The binder covers a largely hydrophobic patch on dUTP diphosphatase from Dialister, where a β-strand offers its backbone for pairing and polar and charged residues line the rim. Every structure and outcome here is computed, and none rests on a binding measurement.

Target sequence: MEEIRFERVKYAPEGIQLPVRSTKDAAGYDFYCPYDVEIPPDEIVIIRTYIKAKFPPDMVFMIFDRSSYGIKRRLMLPNNVFIIDADFYGNEKNDGNITIPVYNFGKETQVIKAGERFAQGVFTKFYKTIDDHATGVRKGGIGSTGR

Starting design, a 94-residue minibinder: GVYRGSARLRRGDIDVDVDVVLDGDDIFTEVRTREGDRRRVIRFELVGMAPLDDNTRFLIVFVQLNADHILQIEIFFNERTGELEVRLRLLDVN

A model of the two together, with the target as the first chain:
């Protein structure tokens, strides 16, 4: 049985809080923002968490916005999903530091304060879909190849 | 019904192919990456898309490709025409 855990990256500053489940039976893990971040309208800002996640290779880690952010603060589109696969943990470049993109779809700059919970993630097994991955037709792109 | 869309992106030695299948509310995505000799396949399944306008639904997915790059996948479905469009962008982390 494979182990699932969160760790701080080797170079994490002091005071980095590991993701926690919001309640004992909650499906998701809350991520804390490690520093103050300004997110201007119509911009994507990448937040470095200093957290790495170890999990089995047949799983993916999916990060979503918190449910209240879209309604109240217009941060993160309701359907924005951030996908992290198991290979990212411990990589030679950044040790697996999860870097979460956040988009402001509102008209005013928003601020996420250090210590604020700003995202949630769940571990899930991905399903194999039996389907012909035929060469696709690229709509809006260059170099359509058929179908 | 079942709808399909795809896109490809190349930047430097990074080559990314994305296929998306929409079946009812289920959205199946396969990301195939090649960085030099290193190849990976990332598969995931999501449910539901947000409304953009009366005829169009959308979903934005980010994938952590490596320490320096995040793949942005934008998926648009036009309910009137049945078109499933996929757009890719590569975001630099640093």
């Amino acid at each position: 049985m494979e182990e699932i855990r969160f760790e701080r990256v080797k170079y994490a500053p002091e005071g980095i809080q590991l993701p926690v489940r919001s309640t004992k039976d909650a499906a998701g893990y809350d991520f804390y923002c490690p520093y103050d971040v300004e997110i201007p309208p119509d911009e994507i800002v990448i937040i470095r968490t200093y957290i790495k996640a170890k999990f089995p290779p047949d799983m993916v880690f999916m990060i979503f916005d918190r449910s209240s952010y879209g309604i109240k603060r217009r941060l993160m589109l309701p359907n924005n999903v951030f996908i992290i696969d198991a290979d990212f943990y411990g990589n030679e470049k950044n040790d697996g530091n999860i870097t979460i993109p956040v988009y402001n779809f509102g008209k005013e700059t928003q601020v996420i304060k250090a210590g604020e919970r700003f995202a949630q993630g769940v571990f899930t097994k991905f399903y194999k879909t039996i389907d012909d991955h035929a060469t696709g037709v690229r709509k809006g792109g260059i170099g359509s190849t058929g179908r | 019904g079942v709808y399909r869309g795809s896109a490809r992106l190349r930047r430097g030695d990074i080559d990314v192919d994305v296929d998306v299948v929409l079946d009812g509310d289920d959205i199946f995505t396969e990301v195939r990456t090649r960085e030099g000799d290193r190849r990976r396949v990332i598969r995931f399944e999501l449910v539901g898309m947000a409304p953009l306008d009366d005829n169009t639904r959308f979903l934005i997915v980010f994938v952590q490709l490596n320490a320096d790059h995040i793949l942005q996948i934008e998926i648009f479905f036009n309910e009137r025409t049945g078109e499933l469009e996929v757009r890719l962008r590569l975001l630099d982390v640093n």

The binder's sixth strand pairs with the target strand containing Val81, Phe82 and Ile83, while its fourth and seventh strands add side-chain contacts. Each trial edits the running best, initially this design, and is compared with it. Residues belong to the binder unless assigned to the target.

## Trial 1: the pairing strand

Ser6 to Thr, Leu59 to Thr, Phe62 to Val and Val63 to Trp together lower predicted affinity sharply. No reliable pose emerges. Phe62 originally rests against target Asn80, Phe82 and Pro101, and Val63 against target Ile83. Shrinking one while enlarging its neighbour may spoil the fit.

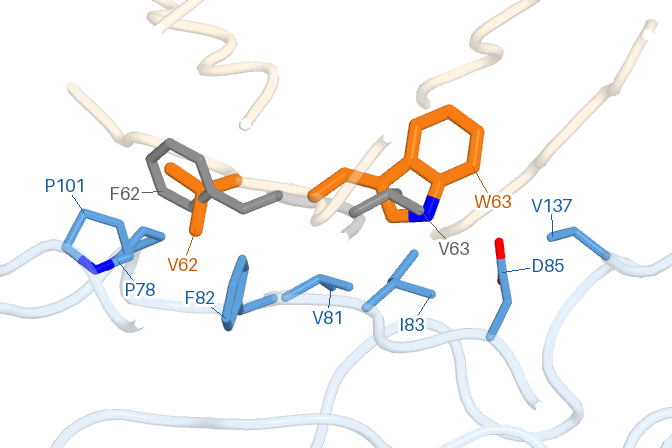
Phe62 to Val and Val63 to Trp near target Phe82 and Ile83, with old side chains gray, new ones orange and target residues blue. Only one of the repeated predictions is pictured each time, with dashes for its possible hydrogen bonds; the discussion ignores those that don't recur across predictions.

## Trial 2: peripheral positions

With Arg4 to Leu, Glu30 to Asp, Glu45 to Lys and Leu59 to Val, predicted binding is greatly reduced. The variant cannot be placed confidently. The original residues touch the target lightly at most, so their contacts do not explain the loss.

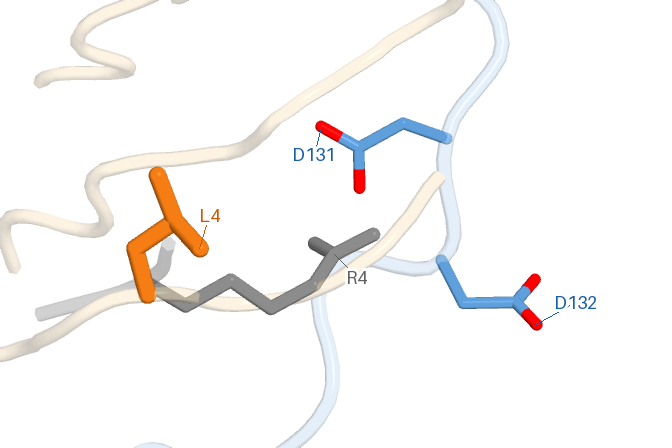
Arg4 to Leu near target Asp131 and Asp132, with the variant laid onto the earlier pose.

## Trial 3: four strands

The edits are Arg4 to Gln, Arg38 to Lys, Ile70 to Val and Glu85 to Phe. Predicted affinity falls steeply. Ile70 spans target Ile46, Phe82 and Pro101, whereas valine, one carbon shorter, reaches only Phe82. The binder shifts and Val93 leaves target Thr99, suggesting looser hydrophobic packing.

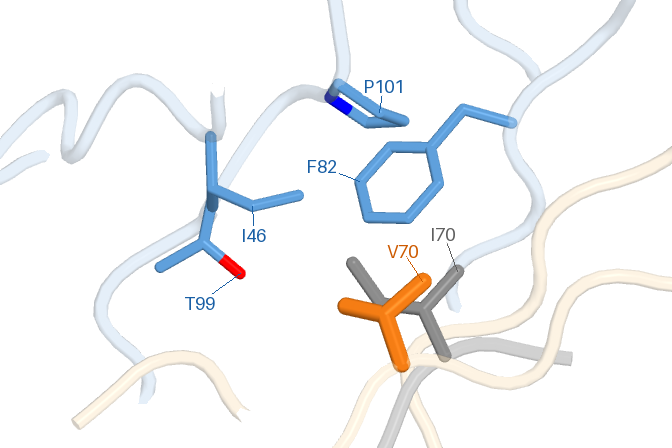
Ile70 to Val beside target Ile46, Phe82 and Pro101.

## Trial 4: Arg40 and the C-terminus

Arg40 to Tyr, Val61 to Ile, Leu91 to Ile and Val93 to His give a much lower predicted affinity. The pose is uncertain. Tyrosine cannot reproduce Arg40's salt bridge to target Asp85, and polar histidine may suit target Ile46 less well than valine does.

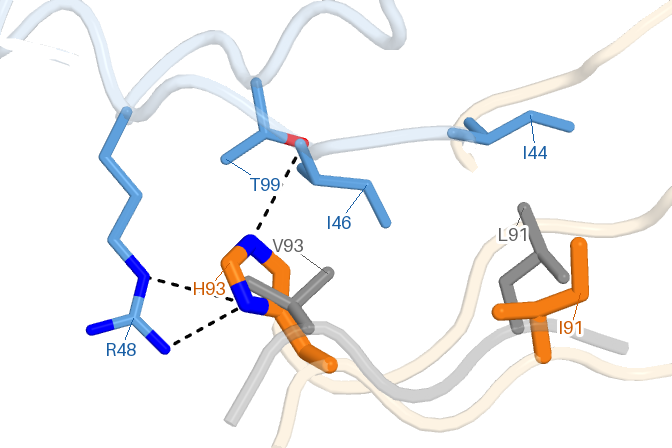
Val93 to His and Leu91 to Ile near target Ile44, Ile46 and Thr99.

## Trial 5: Arg40 and Phe62

Arg40 to Met is paired with Phe62 to Asn, and predicted affinity falls a long way. Methionine only grazes target Asp85. Asn62 keeps the strand pairing and gains a hydrogen bond to target Asn80, but the binder moves and Ile70 loses target Ile46. One new bond apparently cannot offset losing both a charge pair and an aromatic ring.

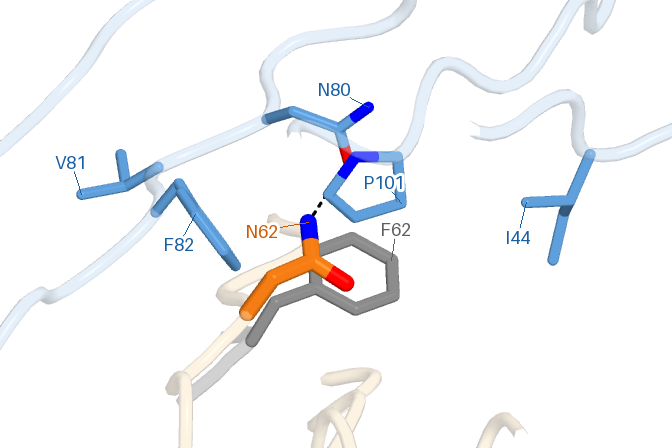
Phe62 to Asn beside target Asn80, Phe82 and Pro101.

## Trial 6: Ile60 and a loop

With Ile60 to Leu and Glu79 to Arg, predicted affinity rises. Leu60 keeps the backbone hydrogen bond to target Val81, adds one to target Asn79 and settles against target Asn80. Leucine branches farther from the backbone, which may let the pairing extend. Arg79 makes no lasting contact. Both edits enter the running best.

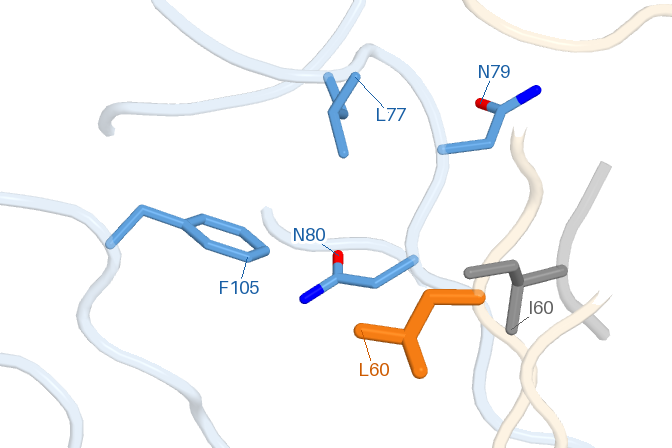
Ile60 to Leu near target Asn79 and Asn80.

## Trial 7: charges and Ala67

Arg32 to Glu, Arg43 to Glu, Pro51 to Lys and Ala67 to Val reduce predicted binding severely. No convincing complex forms. Ala67 sits against target Lys93 and Asn94, where a larger residue may be crowded, though the charge changes could also matter.

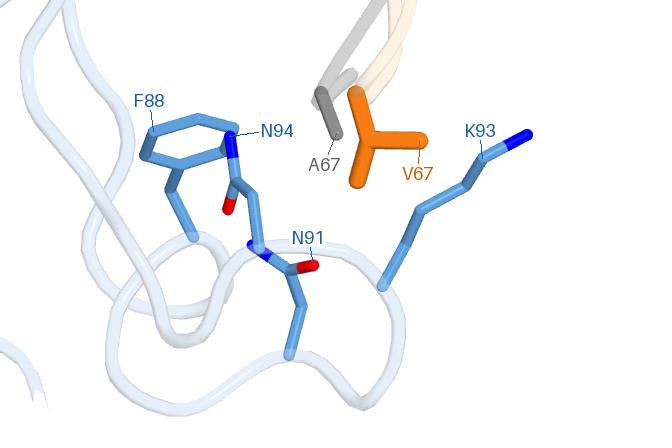
Ala67 to Val near target Lys93 and Asn94.

## Trial 8: across the sheet

After Glu30 to Met, Arg40 to Val, Leu59 to Met and Gln72 to Phe, predicted affinity is far lower. Phe72 gains packing against target Ile44, but the salt bridge disappears. In the shifted pose, Ile42, Phe44 and Leu46 lose target Asp85, Ile83 and Met62, respectively. Arg40 may help hold this whole strand down.

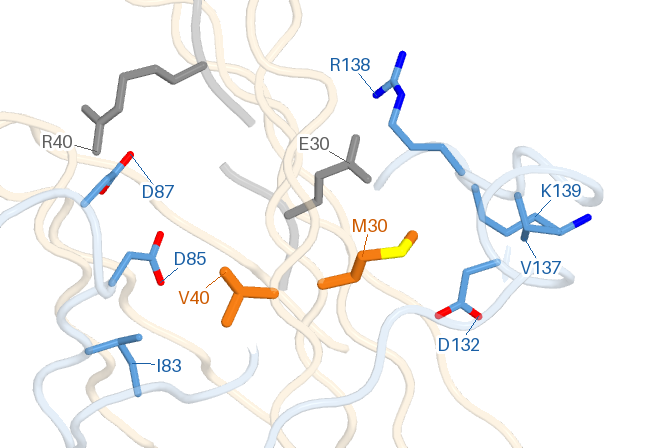
Glu30 to Met and Arg40 to Val, with target Asp85, Asp87 and Arg138.

## Trial 9: strands two to four

Asp23 to Arg, Phe28 to Ile, Glu45 to Val and Leu46 to Val improve predicted binding. Phe28 only brushes target Arg138, whereas Ile28 nestles against target Ile130 and Ile142. Position 45 trades target Phe126 for Tyr127. These nonpolar contacts plausibly outweigh Val46's retreat from target Met62 and Val81. All four edits are carried forward.

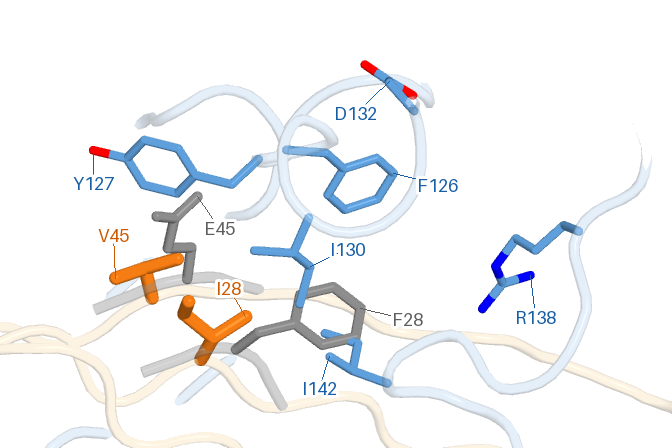
Phe28 to Ile and Glu45 to Val near target Tyr127, Ile130 and Ile142.

## Trial 10: around Gln64

Arg40 to Met, Val61 to Ile, Gln64 to Arg and Asn66 to Ile come next. Predicted affinity is much lower, with no dependable pose. Gln64 lies against target Phe82 and Phe88 and hydrogen-bonds to target Thr99. Long, charged arginine may not fit there, and the Arg40 charge is also gone.

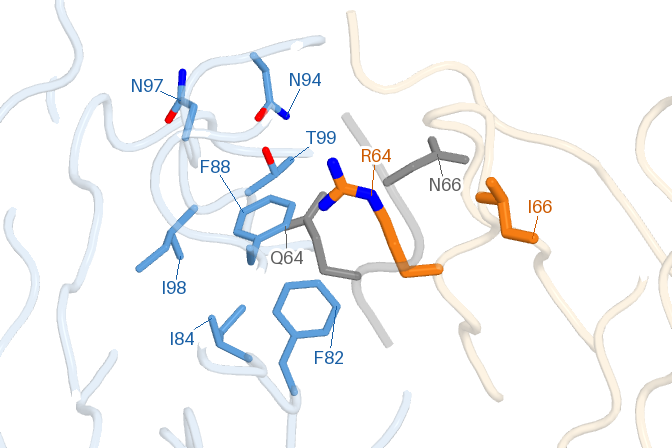
Gln64 to Arg and Asn66 to Ile near target Phe88 and Thr99.

## Trial 11: the central contacts

Combining Val61 to Ala, Phe62 to His, Gln64 to Asn and Asn94 to Asp makes predicted affinity fall sharply. The binder's placement is unresolved. Histidine is more polar than the ring it replaces against target Ile44, Phe82 and Pro101, and asparagine may be too short to reach target Thr99.

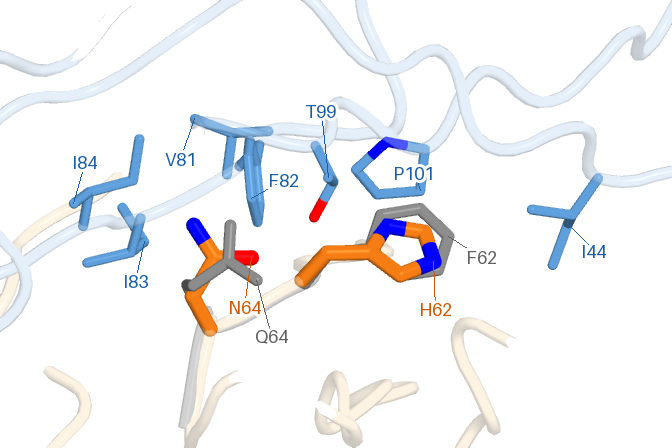
Phe62 to His and Gln64 to Asn near target Phe82 and Thr99, laid onto the earlier pose.

## Trial 12: outlying positions

With Val2 to Ile, Thr29 to Val, Thr33 to Val and Val47 to Pro, predicted affinity is higher. None of the new residues contacts the target steadily, and Leu59 loosens from target Asn79, so contacts do not explain the gain. An effect on the binder's fold is possible. This becomes the running best.

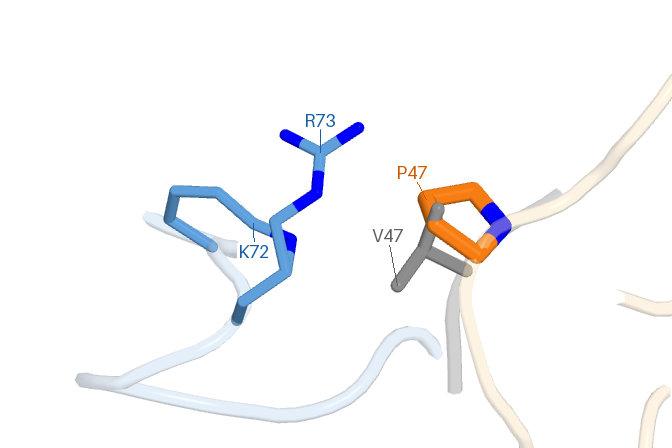
Val47 to Pro, with target Lys72 and Arg73.

## Trial 13: strand three and Ala67

Ile27 to Val, Val29 to Ile, Glu30 to Arg and Ala67 to Asn leave predicted binding much reduced. Asn67 hydrogen-bonds to target Asn91 but gives up target Asn94. Although Phe62 and Val93 gain contacts, Ile42, Phe44 and Leu60 lose target Asp85, Met62 and Asn80, respectively, which may cost more.

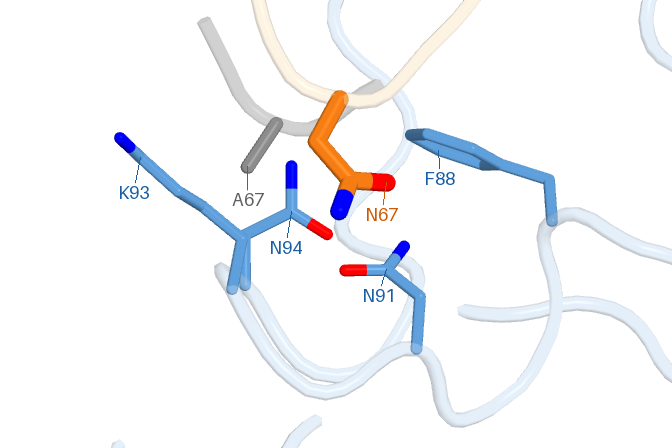
Ala67 to Asn near target Asn91, Lys93 and Asn94.

## Trial 14: Ile70 and the rim

On changing Arg43 to Leu, Leu59 to Arg, Ile70 to Phe and Asn94 to Leu, predicted affinity falls heavily. No pose is trustworthy. Phenylalanine may overfill the space by target Ile46, Phe82 and Pro101, and leucine's side chain cannot hydrogen-bond to target Arg48.

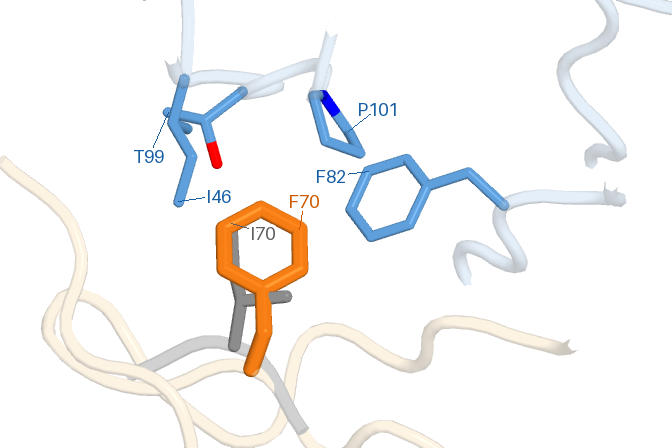
Ile70 to Phe beside target Ile46, Phe82 and Pro101.

## Trial 15: strands four and six

Arg43 to Lys, Phe44 to Ser, Leu59 to Asn and Phe62 to Pro yield far lower predicted affinity. The docking is unreliable. Proline lacks the backbone NH used in strand pairing, here with target Val81 and Ile83, while serine removes the ring covering target Met62 and Ile83.

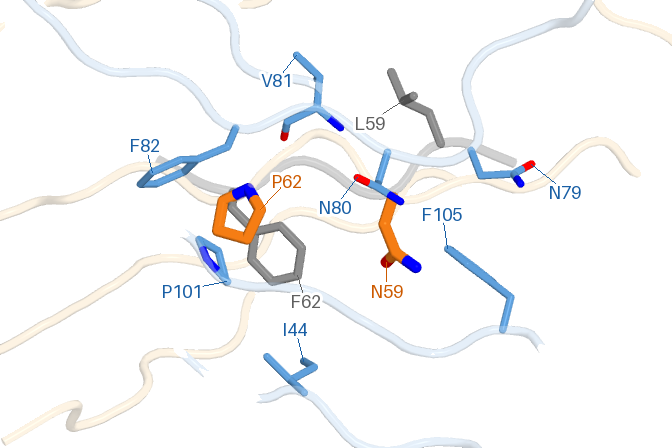
Phe62 to Pro and Leu59 to Asn near target Asn79 and Val81, laid onto the earlier pose.

## Trial 16: Arg40 and Leu59

Arg40 to Ala with Leu59 to Phe lowers predicted affinity. Phe59 lies more fully against target Asn79, Asn80 and Val81, and Phe58 gains a hydrogen bond to target Asn79. However, the pose changes and Leu60 leaves target Tyr103. The gains seem insufficient to replace the salt bridge.

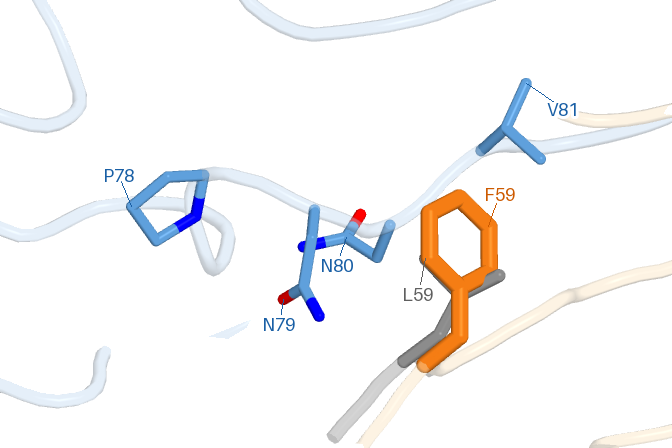
Leu59 to Phe beside target Asn79, Asn80 and Val81.

## Trial 17: Phe44 and Val61

With Phe44 to Gly and Val61 to Ile, predicted binding is reduced. Glycine hardly reaches target Met62 and loses target Ile83, probably leaving a hydrophobic gap. Position 61 moves from target Val81 to Ile83, and Asn94 loses its bond to target Arg48.

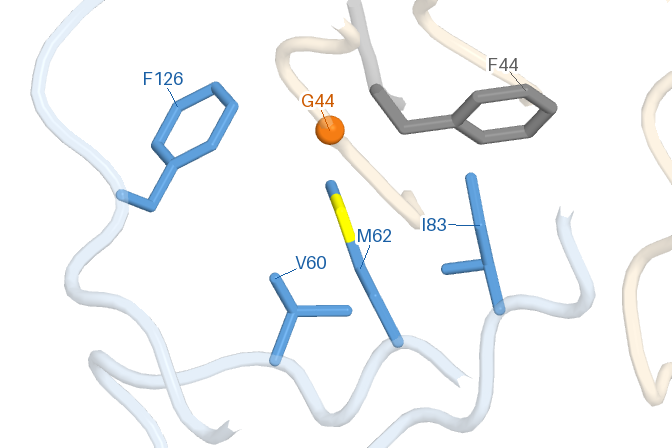
Phe44 to Gly near target Met62 and Ile83.

## Trial 18: centre and rim

Arg23 to Asn, Arg43 to Met, Phe62 to Leu and Asn66 to His make predicted affinity much lower. His66 hydrogen-bonds to target Asp87 and Glu92, and Arg38 gains a salt bridge to the former. But Leu62 loses target Ile44 and Pro101, and the repositioned Leu60 loses target Asn79, Asn80 and Tyr103. Polar rim contacts appear a poor exchange for central packing.

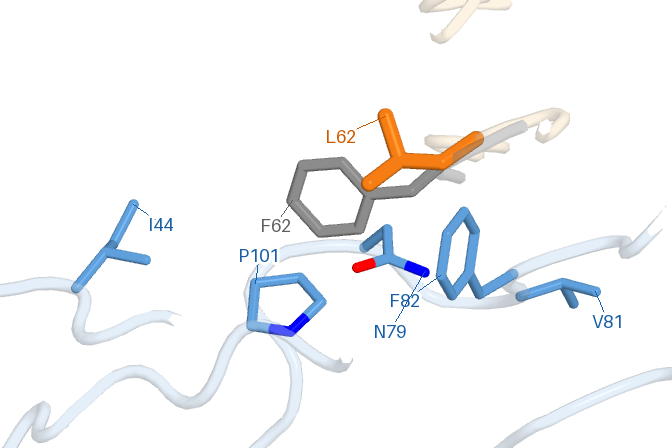
Phe62 to Leu near target Ile44, Phe82 and Pro101.

## The resulting design

The best design is that of trial 12, carrying the edits of trials 6, 9 and 12. Its modelled interface is confident, and its predicted affinity is far higher than at the start.

Final sequence: GIYRGSARLRRGDIDVDVDVVLRGDDIIVEVRVREGDRRRVIRFVVPGMAPLDDNTRFLLVFVQLNADHILQIEIFFNRRTGELEVRLRLLDVN

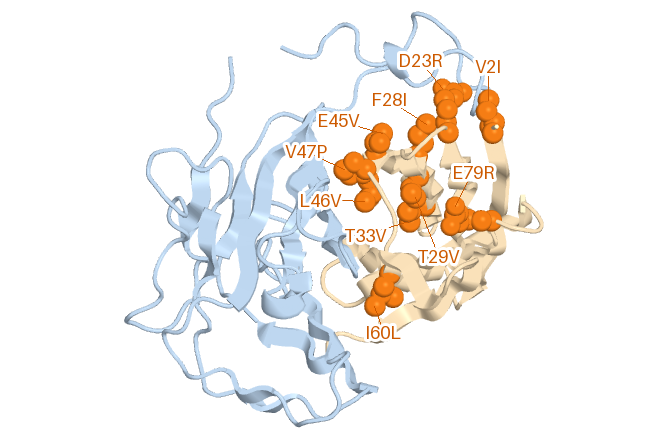
The final complex, with the target pale blue, the binder pale orange and side chains that differ from the start as orange spheres.

## What this target wants

Edits always came in groups, so individual preferences are inferences. The predictions favor backbone pairing from positions 60, 62 and 64 to target Asn79, Val81 and Ile83, with leucine at 60. Around target Phe82, they favor a phenyl ring at 62, isoleucine at 70 and glutamine at 64, which also bonds to target Thr99.

On the flanks, they favor Arg40 opposite target Asp85, a large hydrophobe at 44 over target Met62 and Ile83, an aliphatic residue at 28 against target Ile130, and a small one at 67. They disfavor removing the Arg40 charge, shrinking Phe44 or Phe62, resizing Ile70, putting proline in the pairing strand, and trading central packing for hydrogen bonds at the rim.